# Designing a minibinder for a lipoyl-binding domain

Let's begin with a methionine. It sits between two prolines on a loop, offering a flexible, greasy side chain to an approaching helix. That loop belongs to our target, a lipoyl-binding domain-containing protein from Chloroflexota.

Here is the target: MRGKQYQITVEDEREKRLRAAAGGGVAEGGEFNLKAPMPGLVVAIPVSEGQEIKKGQVLIILESMKMQNELKSPKDGIAERIRVKAGESVEQKQALLSVK

And here is our starting binder, 82 residues long: MTLEELKKEFKEFMKKYGKDYGKMSFYMYEKMEEFAKDNFPDAAEDIIESFEMMLQYAGYFPEQFEKMADSFLAYLEERLNQ

Here is the predicted structure of the unmutated complex.
Amino acid sequence: MRGKQYQITVEDEREKRLRAAAGGGVAEGGEFNLKAPMPGLVVAIPVSEGQEIKKGQVLIILESMKMQNELKSPKDGIAERIRVKAGESVEQKQALLSVK
Amino acid sequence: MTLEELKKEFKEFMKKYGKDYGKMSFYMYEKMEEFAKDNFPDAAEDIIESFEMMLQYAGYFPEQFEKMADSFLAYLEERLNQ
């Protein structure tokens, strides 16, 4: 009869979704697709197509608003489908490369 | 909500919830959603989605979060000054 608490799920569901997005479903389950989180200039791509990648390895250096951000791989894998070059401007959400 | 208020809320969330990235990012997402809808009604969904992508990435490297968030906020500041 008592057995279950009334679940307050709205905030729990939102928090759980963000933890999943932040914590690992994509990186563990498969391919990591790196996309630009904001517009910027590609300063460097210190990896090559087909290169073996370790977790934490810098994939792209993106300059946005004069701040350089090192975009690192969240998983081990192989760099593939590098779609941009150093010196290229990119838009937010633009696909940059994958780590399979 | 103003950009200064958003920045202040982000600092408070980092202080209060910095040991729990999931909870910290959840509250920041809520505030970004509010801010984007208030200030960029035609682009809010795009901005919110991009911020969520940044939060997802930074969850793998939490030590980079503050710098990446600063970059994102500077980008939004530039858009406001358009």
């Amino acid at each position: 009869m008592r057995g279950k608490q009334y679940q307050i799920t709205v905030e729990d569901e939102r928090e759980k979704r963000l933890r999943a997005a932040a914590g690992g479903g994509v990186a563990e389950g498969g391919e990591f697709n790196l996309k630009a989180p904001m517009p910027g200039l590609v300063v460097a791509i210190p990896v090559s197509e087909g290169q073996e990648i370790k977790k934490g390895q810098v994939l792209i250096i993106l300059e946005s608003m004069k701040m350089q951000n090192e975009l690192k791989s969240p998983k081990d894998g192989i760099a593939e489908r590098i779609r941009v070059k150093a010196g290229e401007s990119v838009e937010q959400k633009q696909a940059l490369l994958s780590v399979k | 909500m103003t950009l200064e208020e958003l920045k202040k809320e982000f600092k408070e969330f980092m202080k209060k919830y910095g040991k729990d990235y999931g909870k910290m990012s959840f509250y920041m997402y809520e505030k970004m959603e509010e801010f984007a809808k208030d200030n960029f009604p035609d682009a809010a969904e795009d901005i919110i989605e991009s911020f969520e992508m940044m939060l997802q990435y930074a969850g793998y490297f939490p030590e980079q979060f503050e710098k990446m968030a600063d970059s994102f906020l500077a980008y939004l500041e530039e858009r406001l000054n358009q």

All the structures and binding effects we discuss are computed rather than measured, and they may be mistaken. Each round mutates the best binder so far, which I call the parent sequence.

## Helix 4 and the methionine loop

Round one is S to F at position 71, on helix 4. Given this mutation, the variant is expected to fall short of the parent sequence in binding. The serine rests against target M38 and hydrogen bonds to target N69. With phenylalanine, no reliable pose emerges. The ring cannot make that bond and is probably too bulky.

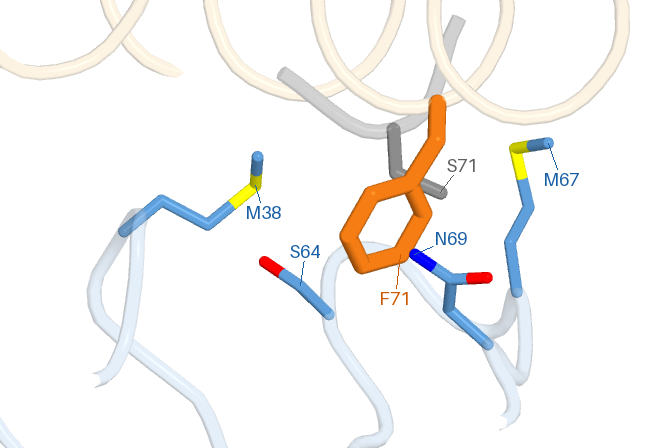
S to F at position 71, with the old side chain gray, the new one orange, and target M38, S64, M67 and N69 blue. Here and below, any dashes link polar atoms that lie close in one sampled model; the text counts only contacts that most of the models share.

Round two combines Y to L at positions 21 and 60, F to E at 26, and F to L at 72. Binding is predicted to stay about the same. The leucines make less contact than the rings did, and E26 lands near the like charge of target E15. New contacts with target P37 and Q92 may compensate. We keep the parent sequence.

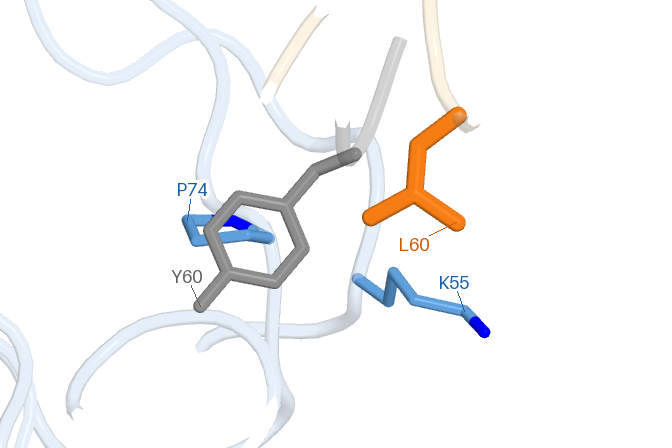
Y to L at position 60, with target K55 and P74.

Round three puts S to R at position 50, on helix 3, and the computed call is a loss. Serine only grazes target P37, Q92 and K93, and the arginine variant cannot be placed with confidence. A long, positive side chain may be unwelcome beside that lysine.

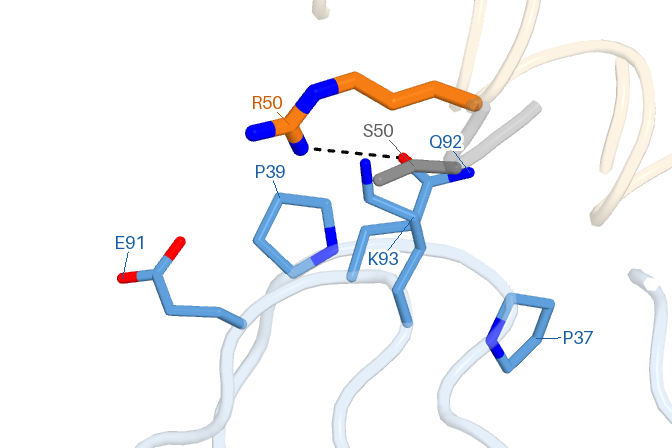
S to R at position 50, with target P37, Q92 and K93.

Round four brings A to K at position 43, Y to H at 60, K to Y at 67, and S to T at 71. It would seem that predicted affinity rises, and this becomes the parent sequence. Y67 keeps a hydrogen bond to the backbone of target Q68 and adds packing on target M67 and N69. T71 keeps serine's contacts and also reaches target S64 and M67. H60 touches what tyrosine did and K43 has no steady contact, so I suspect helix 4, though no mutation is isolated.

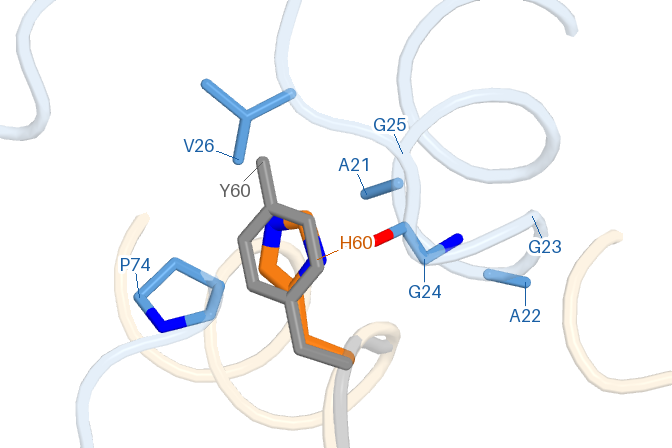
Y to H at position 60, with target G24 and P74.

## The packing along helices 2, 3 and 4

In round five, given F to W at position 26, M to R at 68, F to L at 72, and A to M at 74, we expect binding far below the parent sequence. No trustworthy pose remains. F26 had lain along the target's helix, while the other three faced the region around target M38 and M65. A charge at 68 could disturb that greasy patch, but any of the four may contribute.

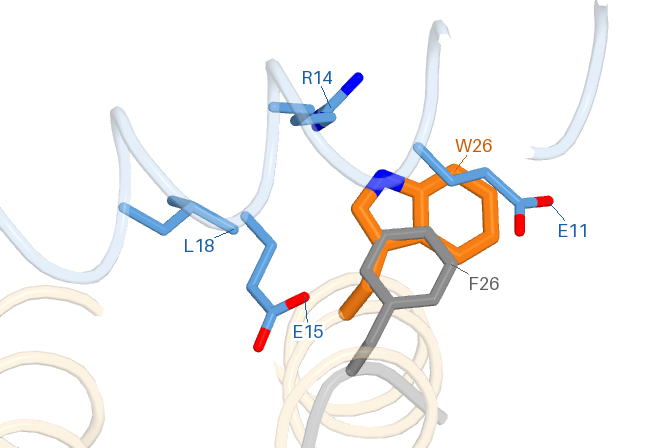
F to W at position 26, with target E11, R14, E15 and L18.

Round six takes D to K at position 20, K to R at 23, M to G at 53, and F to L at 72. Binding is predicted to weaken greatly, and the pose is unresolved. M53 had packed against target K35 and K93. Glycine removes that side chain and may also loosen helix 3.

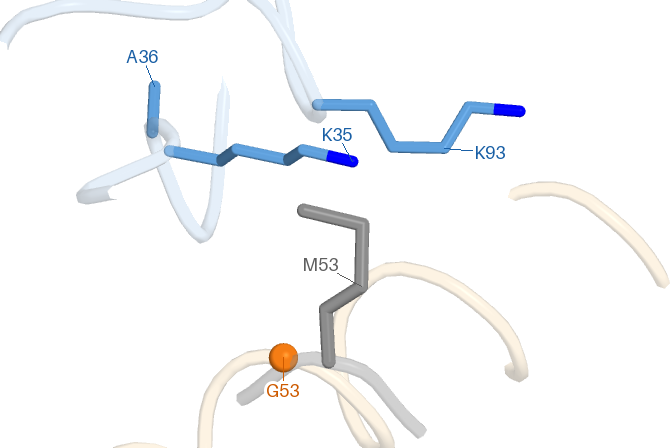
M to G at position 53, with target K35, A36 and K93.

For round seven, Y to D at position 57 with Y to M at 75, the computed call is a large loss. Y57 had leaned on target L71 and bonded to the neighboring backbone, while Y75 covered target P39. Both rings may matter, but we have no dependable pose to inspect.

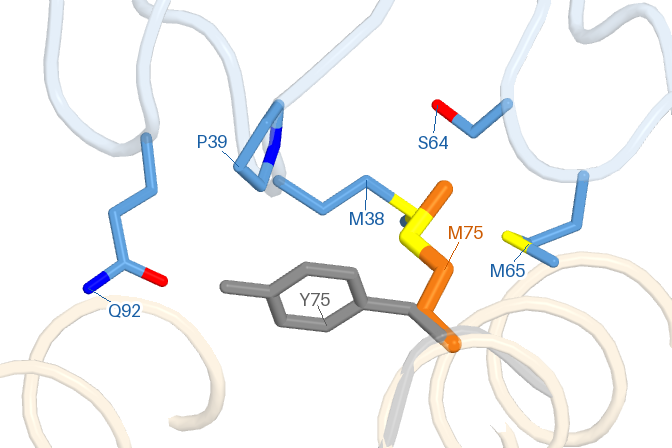
Y to M at position 75, with target M38, P39 and Q92.

## The two ends of helix 3

Round eight pairs H to D at position 60 with T to A at 71, which seems to leave predicted affinity lower. Aspartate gives up histidine's packing on target G24 and P74 and finds no steady partner. Alanine keeps target M38 and M67 but loses target S64 and the hydrogen bond to N69. Either could be responsible.

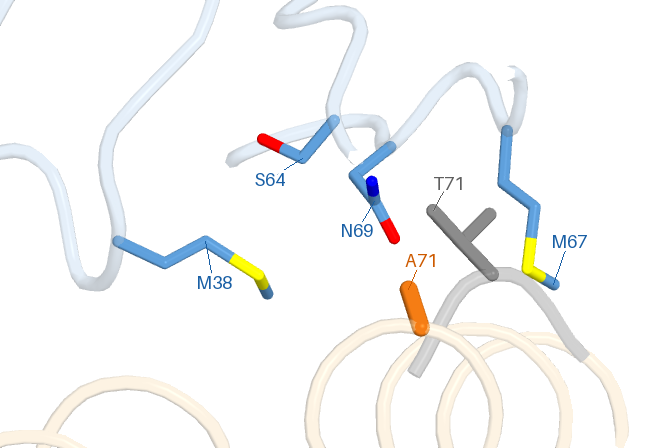
T to A at position 71, with target M38, S64, M67 and N69.

In round nine, given H to E at position 60 alone, the variant is expected to outbind the parent sequence, and we carry it forward. Packing on target G24 and P74 gives way to a salt bridge with target K55. Glutamate is one carbon longer than aspartate, which plausibly lets it reach. The gain comes even though Y57 loses hydrogen bonds to the target backbone.

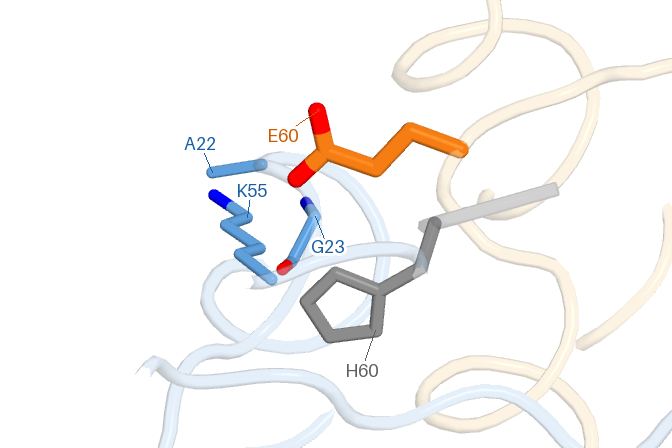
H to E at position 60, with target A22, G23 and K55.

Round ten makes E to R at position 33, D to G at 46, E to F at 60, and A to S at 74. Binding is predicted to drop sharply. The salt bridges from D46 to target K93 and from E60 to target K55 vanish, and the pose shifts. F60 settles against target G24, G25, V26 and P74, apparently a poor exchange.

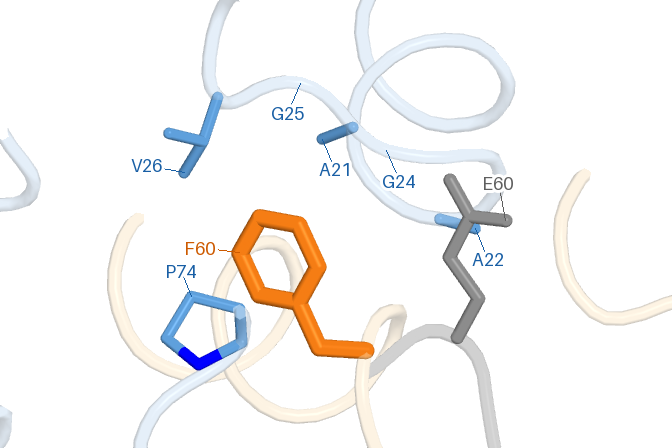
E to F at position 60, with target G24, G25, V26 and P74.

Round eleven joins D to Y at position 46 with Y to M at 75. The computed call is a heavy loss, with no convincing pose. The mutations remove a charge paired with target K93 and a ring lying over target M38, P39 and M65. We cannot apportion the cost.

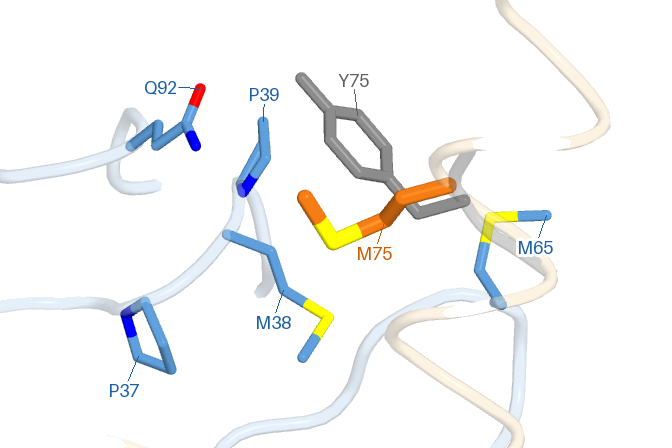
Y to M at position 75, with target M38, P39 and M65.

Round twelve, S to D at position 50, appears to leave predicted affinity far lower. In this parent sequence, serine hydrogen bonds to target Q92 and the backbone of target P37. The variant has no reliable pose. Aspartate cannot donate a hydrogen bond, and since arginine also fares poorly, the spot probably suits something small and neutral.

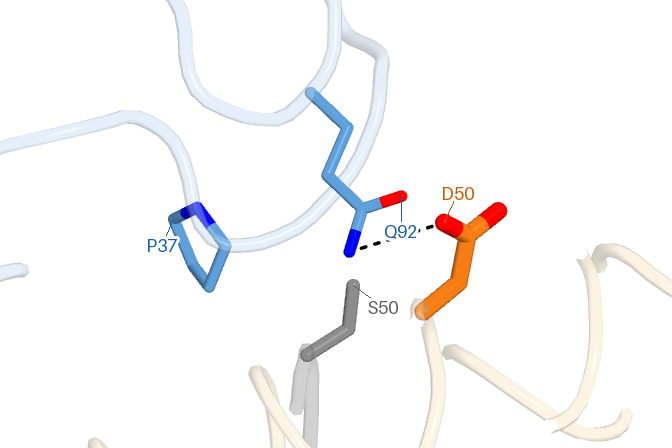
S to D at position 50, with target P37 and Q92.

In round thirteen, given E to Y at position 60, the variant is expected to bind far less well than the parent sequence. Tyrosine lies against target G24, V26 and P74, but the bridge to target K55 is gone. This single mutation suggests that the charge pair is worth more here than aromatic packing.

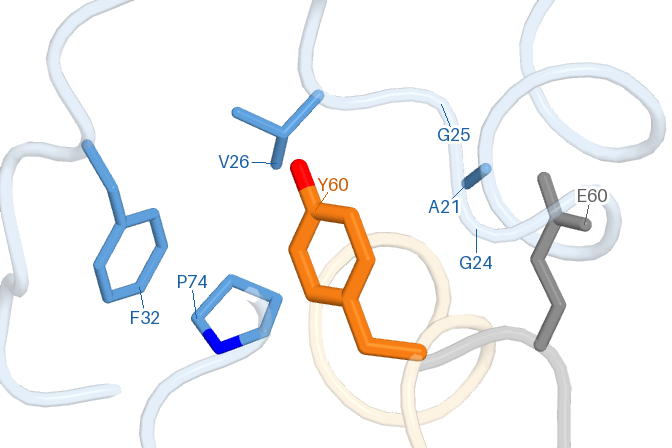
E to Y at position 60, with target G24, V26 and P74.

## The aromatic side chains and their neighbors

Round fourteen has Y to F at position 29, E to H at 49, L to G at 55, and F to H at 72. Binding is predicted to weaken severely, and the binder's placement is uncertain. E49 had paired with target K93, and F72 had touched target M38. The other two lacked steady contacts, although glycine could destabilize helix 3.

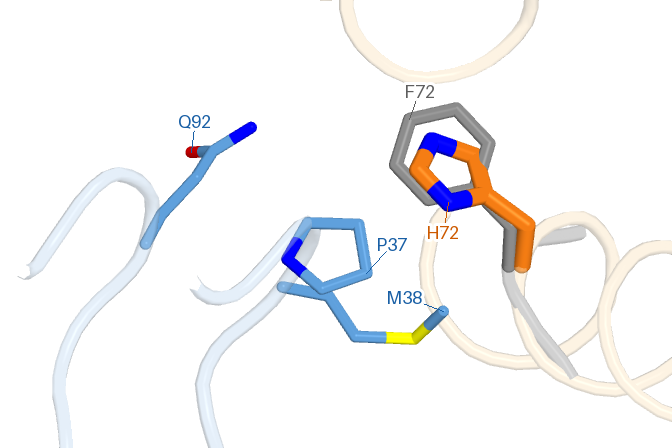
F to H at position 72, with target P37, M38 and Q92.

For round fifteen, E to K at position 30 with Y to W at 57, the computed call is a large loss. Neither residue at 30 holds a steady contact. Y57 nestles among target F32, L34, K35, P37 and L71, whereas tryptophan engages only target L71 and K72. The larger ring may not fit the same niche.

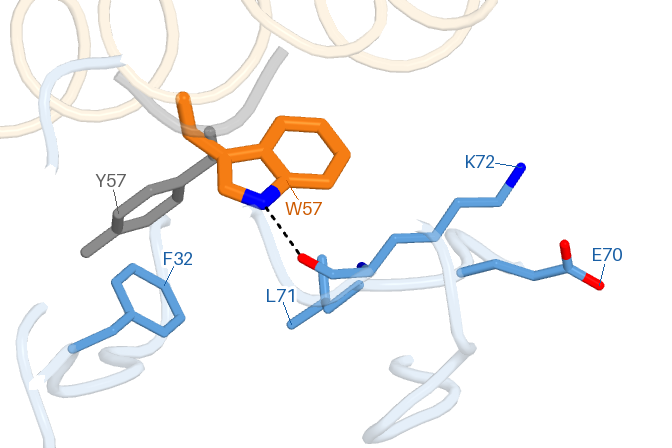
Y to W at position 57, with target F32, E70, L71 and K72.

Round sixteen combines F to M at position 26, Q to E at 56, E to H at 60, and Y to S at 67. Modelled affinity looks much lower. The pose shifts, with M26 still on the target's helix and E56 only marginally in contact. H60 forfeits the bridge to target K55, and S67 merely brushes target N69 where tyrosine had packed. Both plausibly contribute.

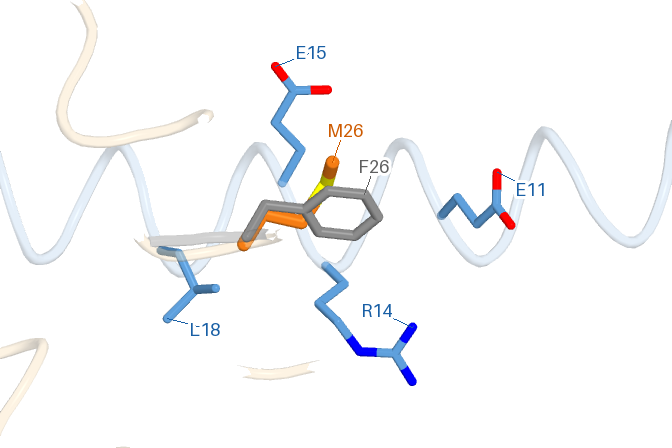
F to M at position 26, with target E11, R14, E15 and L18.

In round seventeen, given Y to F at position 29 and D to F at 46, we expect weaker binding than the parent sequence. F29 picks up target L18, and F46 rests on target Q92 and K93. The added packing apparently fails to repay the lost salt bridge to that lysine and S50's lost hold on target P37.

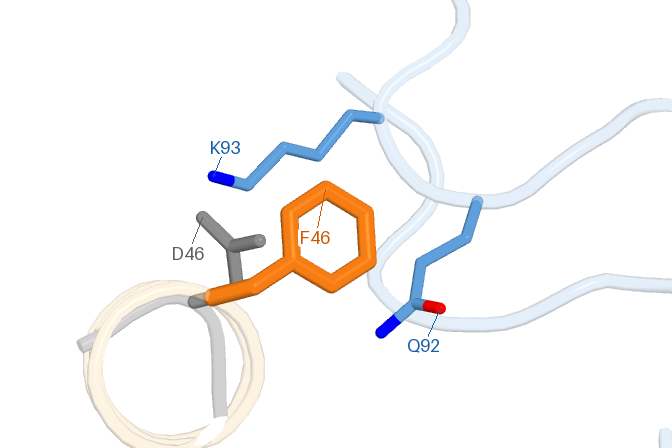
D to F at position 46, with target Q92 and K93.

Round eighteen pairs A to L at position 58 with Y to W at 75. Binding is predicted to strengthen, and we keep both. Tryptophan stays on target M38 and P39 while trading target M65 for Q92. Its broader ring may cover the loop better, though L58, with no steady target contact, could help from within the binder.

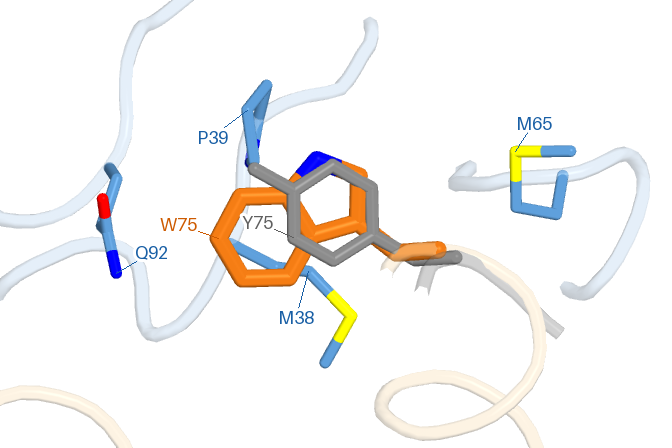
Y to W at position 75, with target M38, P39, M65 and Q92.

## The whole interface

That last variant is our best. It has a confidently modelled interface and is predicted to bind far better than the start, carrying K43, L58, E60, Y67, T71 and W75.

Here is its sequence: MTLEELKKEFKEFMKKYGKDYGKMSFYMYEKMEEFAKDNFPDKAEDIIESFEMMLQYLGEFPEQFEYMADTFLAWLEERLNQ

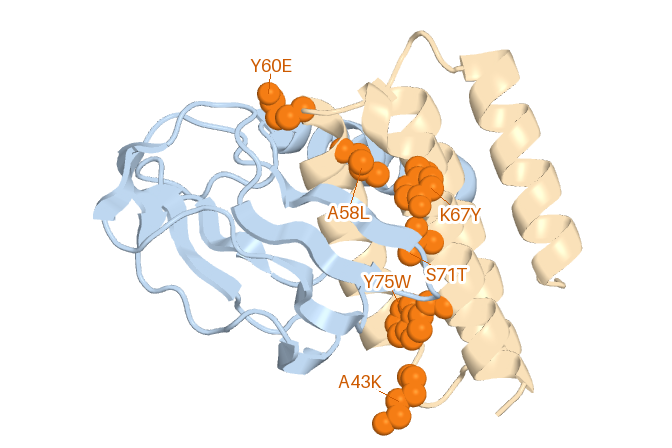
The final complex, with the target pale blue, the binder pale orange, and side chains that differ from the start as orange spheres.

So what does this target want? Around its M38 loop and nearby strand, the predictions favor a binder with large rings at 67 and 75 and small hydroxyl side chains at 50 and 71. They also favor keeping tyrosine at 57, with M53, M54 and F72 supplying hydrophobic packing. Around that core, they favor acids facing the target's lysines: D46 and E49 for target K93, and glutamate at 60 for target K55.

The predictions argue against a bulky ring at 71, either charge at 50, and trading salt bridges for aromatic packing. Glycine in helix 3 and methionine at 75 also look unfavorable, though we see those only alongside other mutations. The advice is firmest at 50, 60 and 71, where single mutations support it.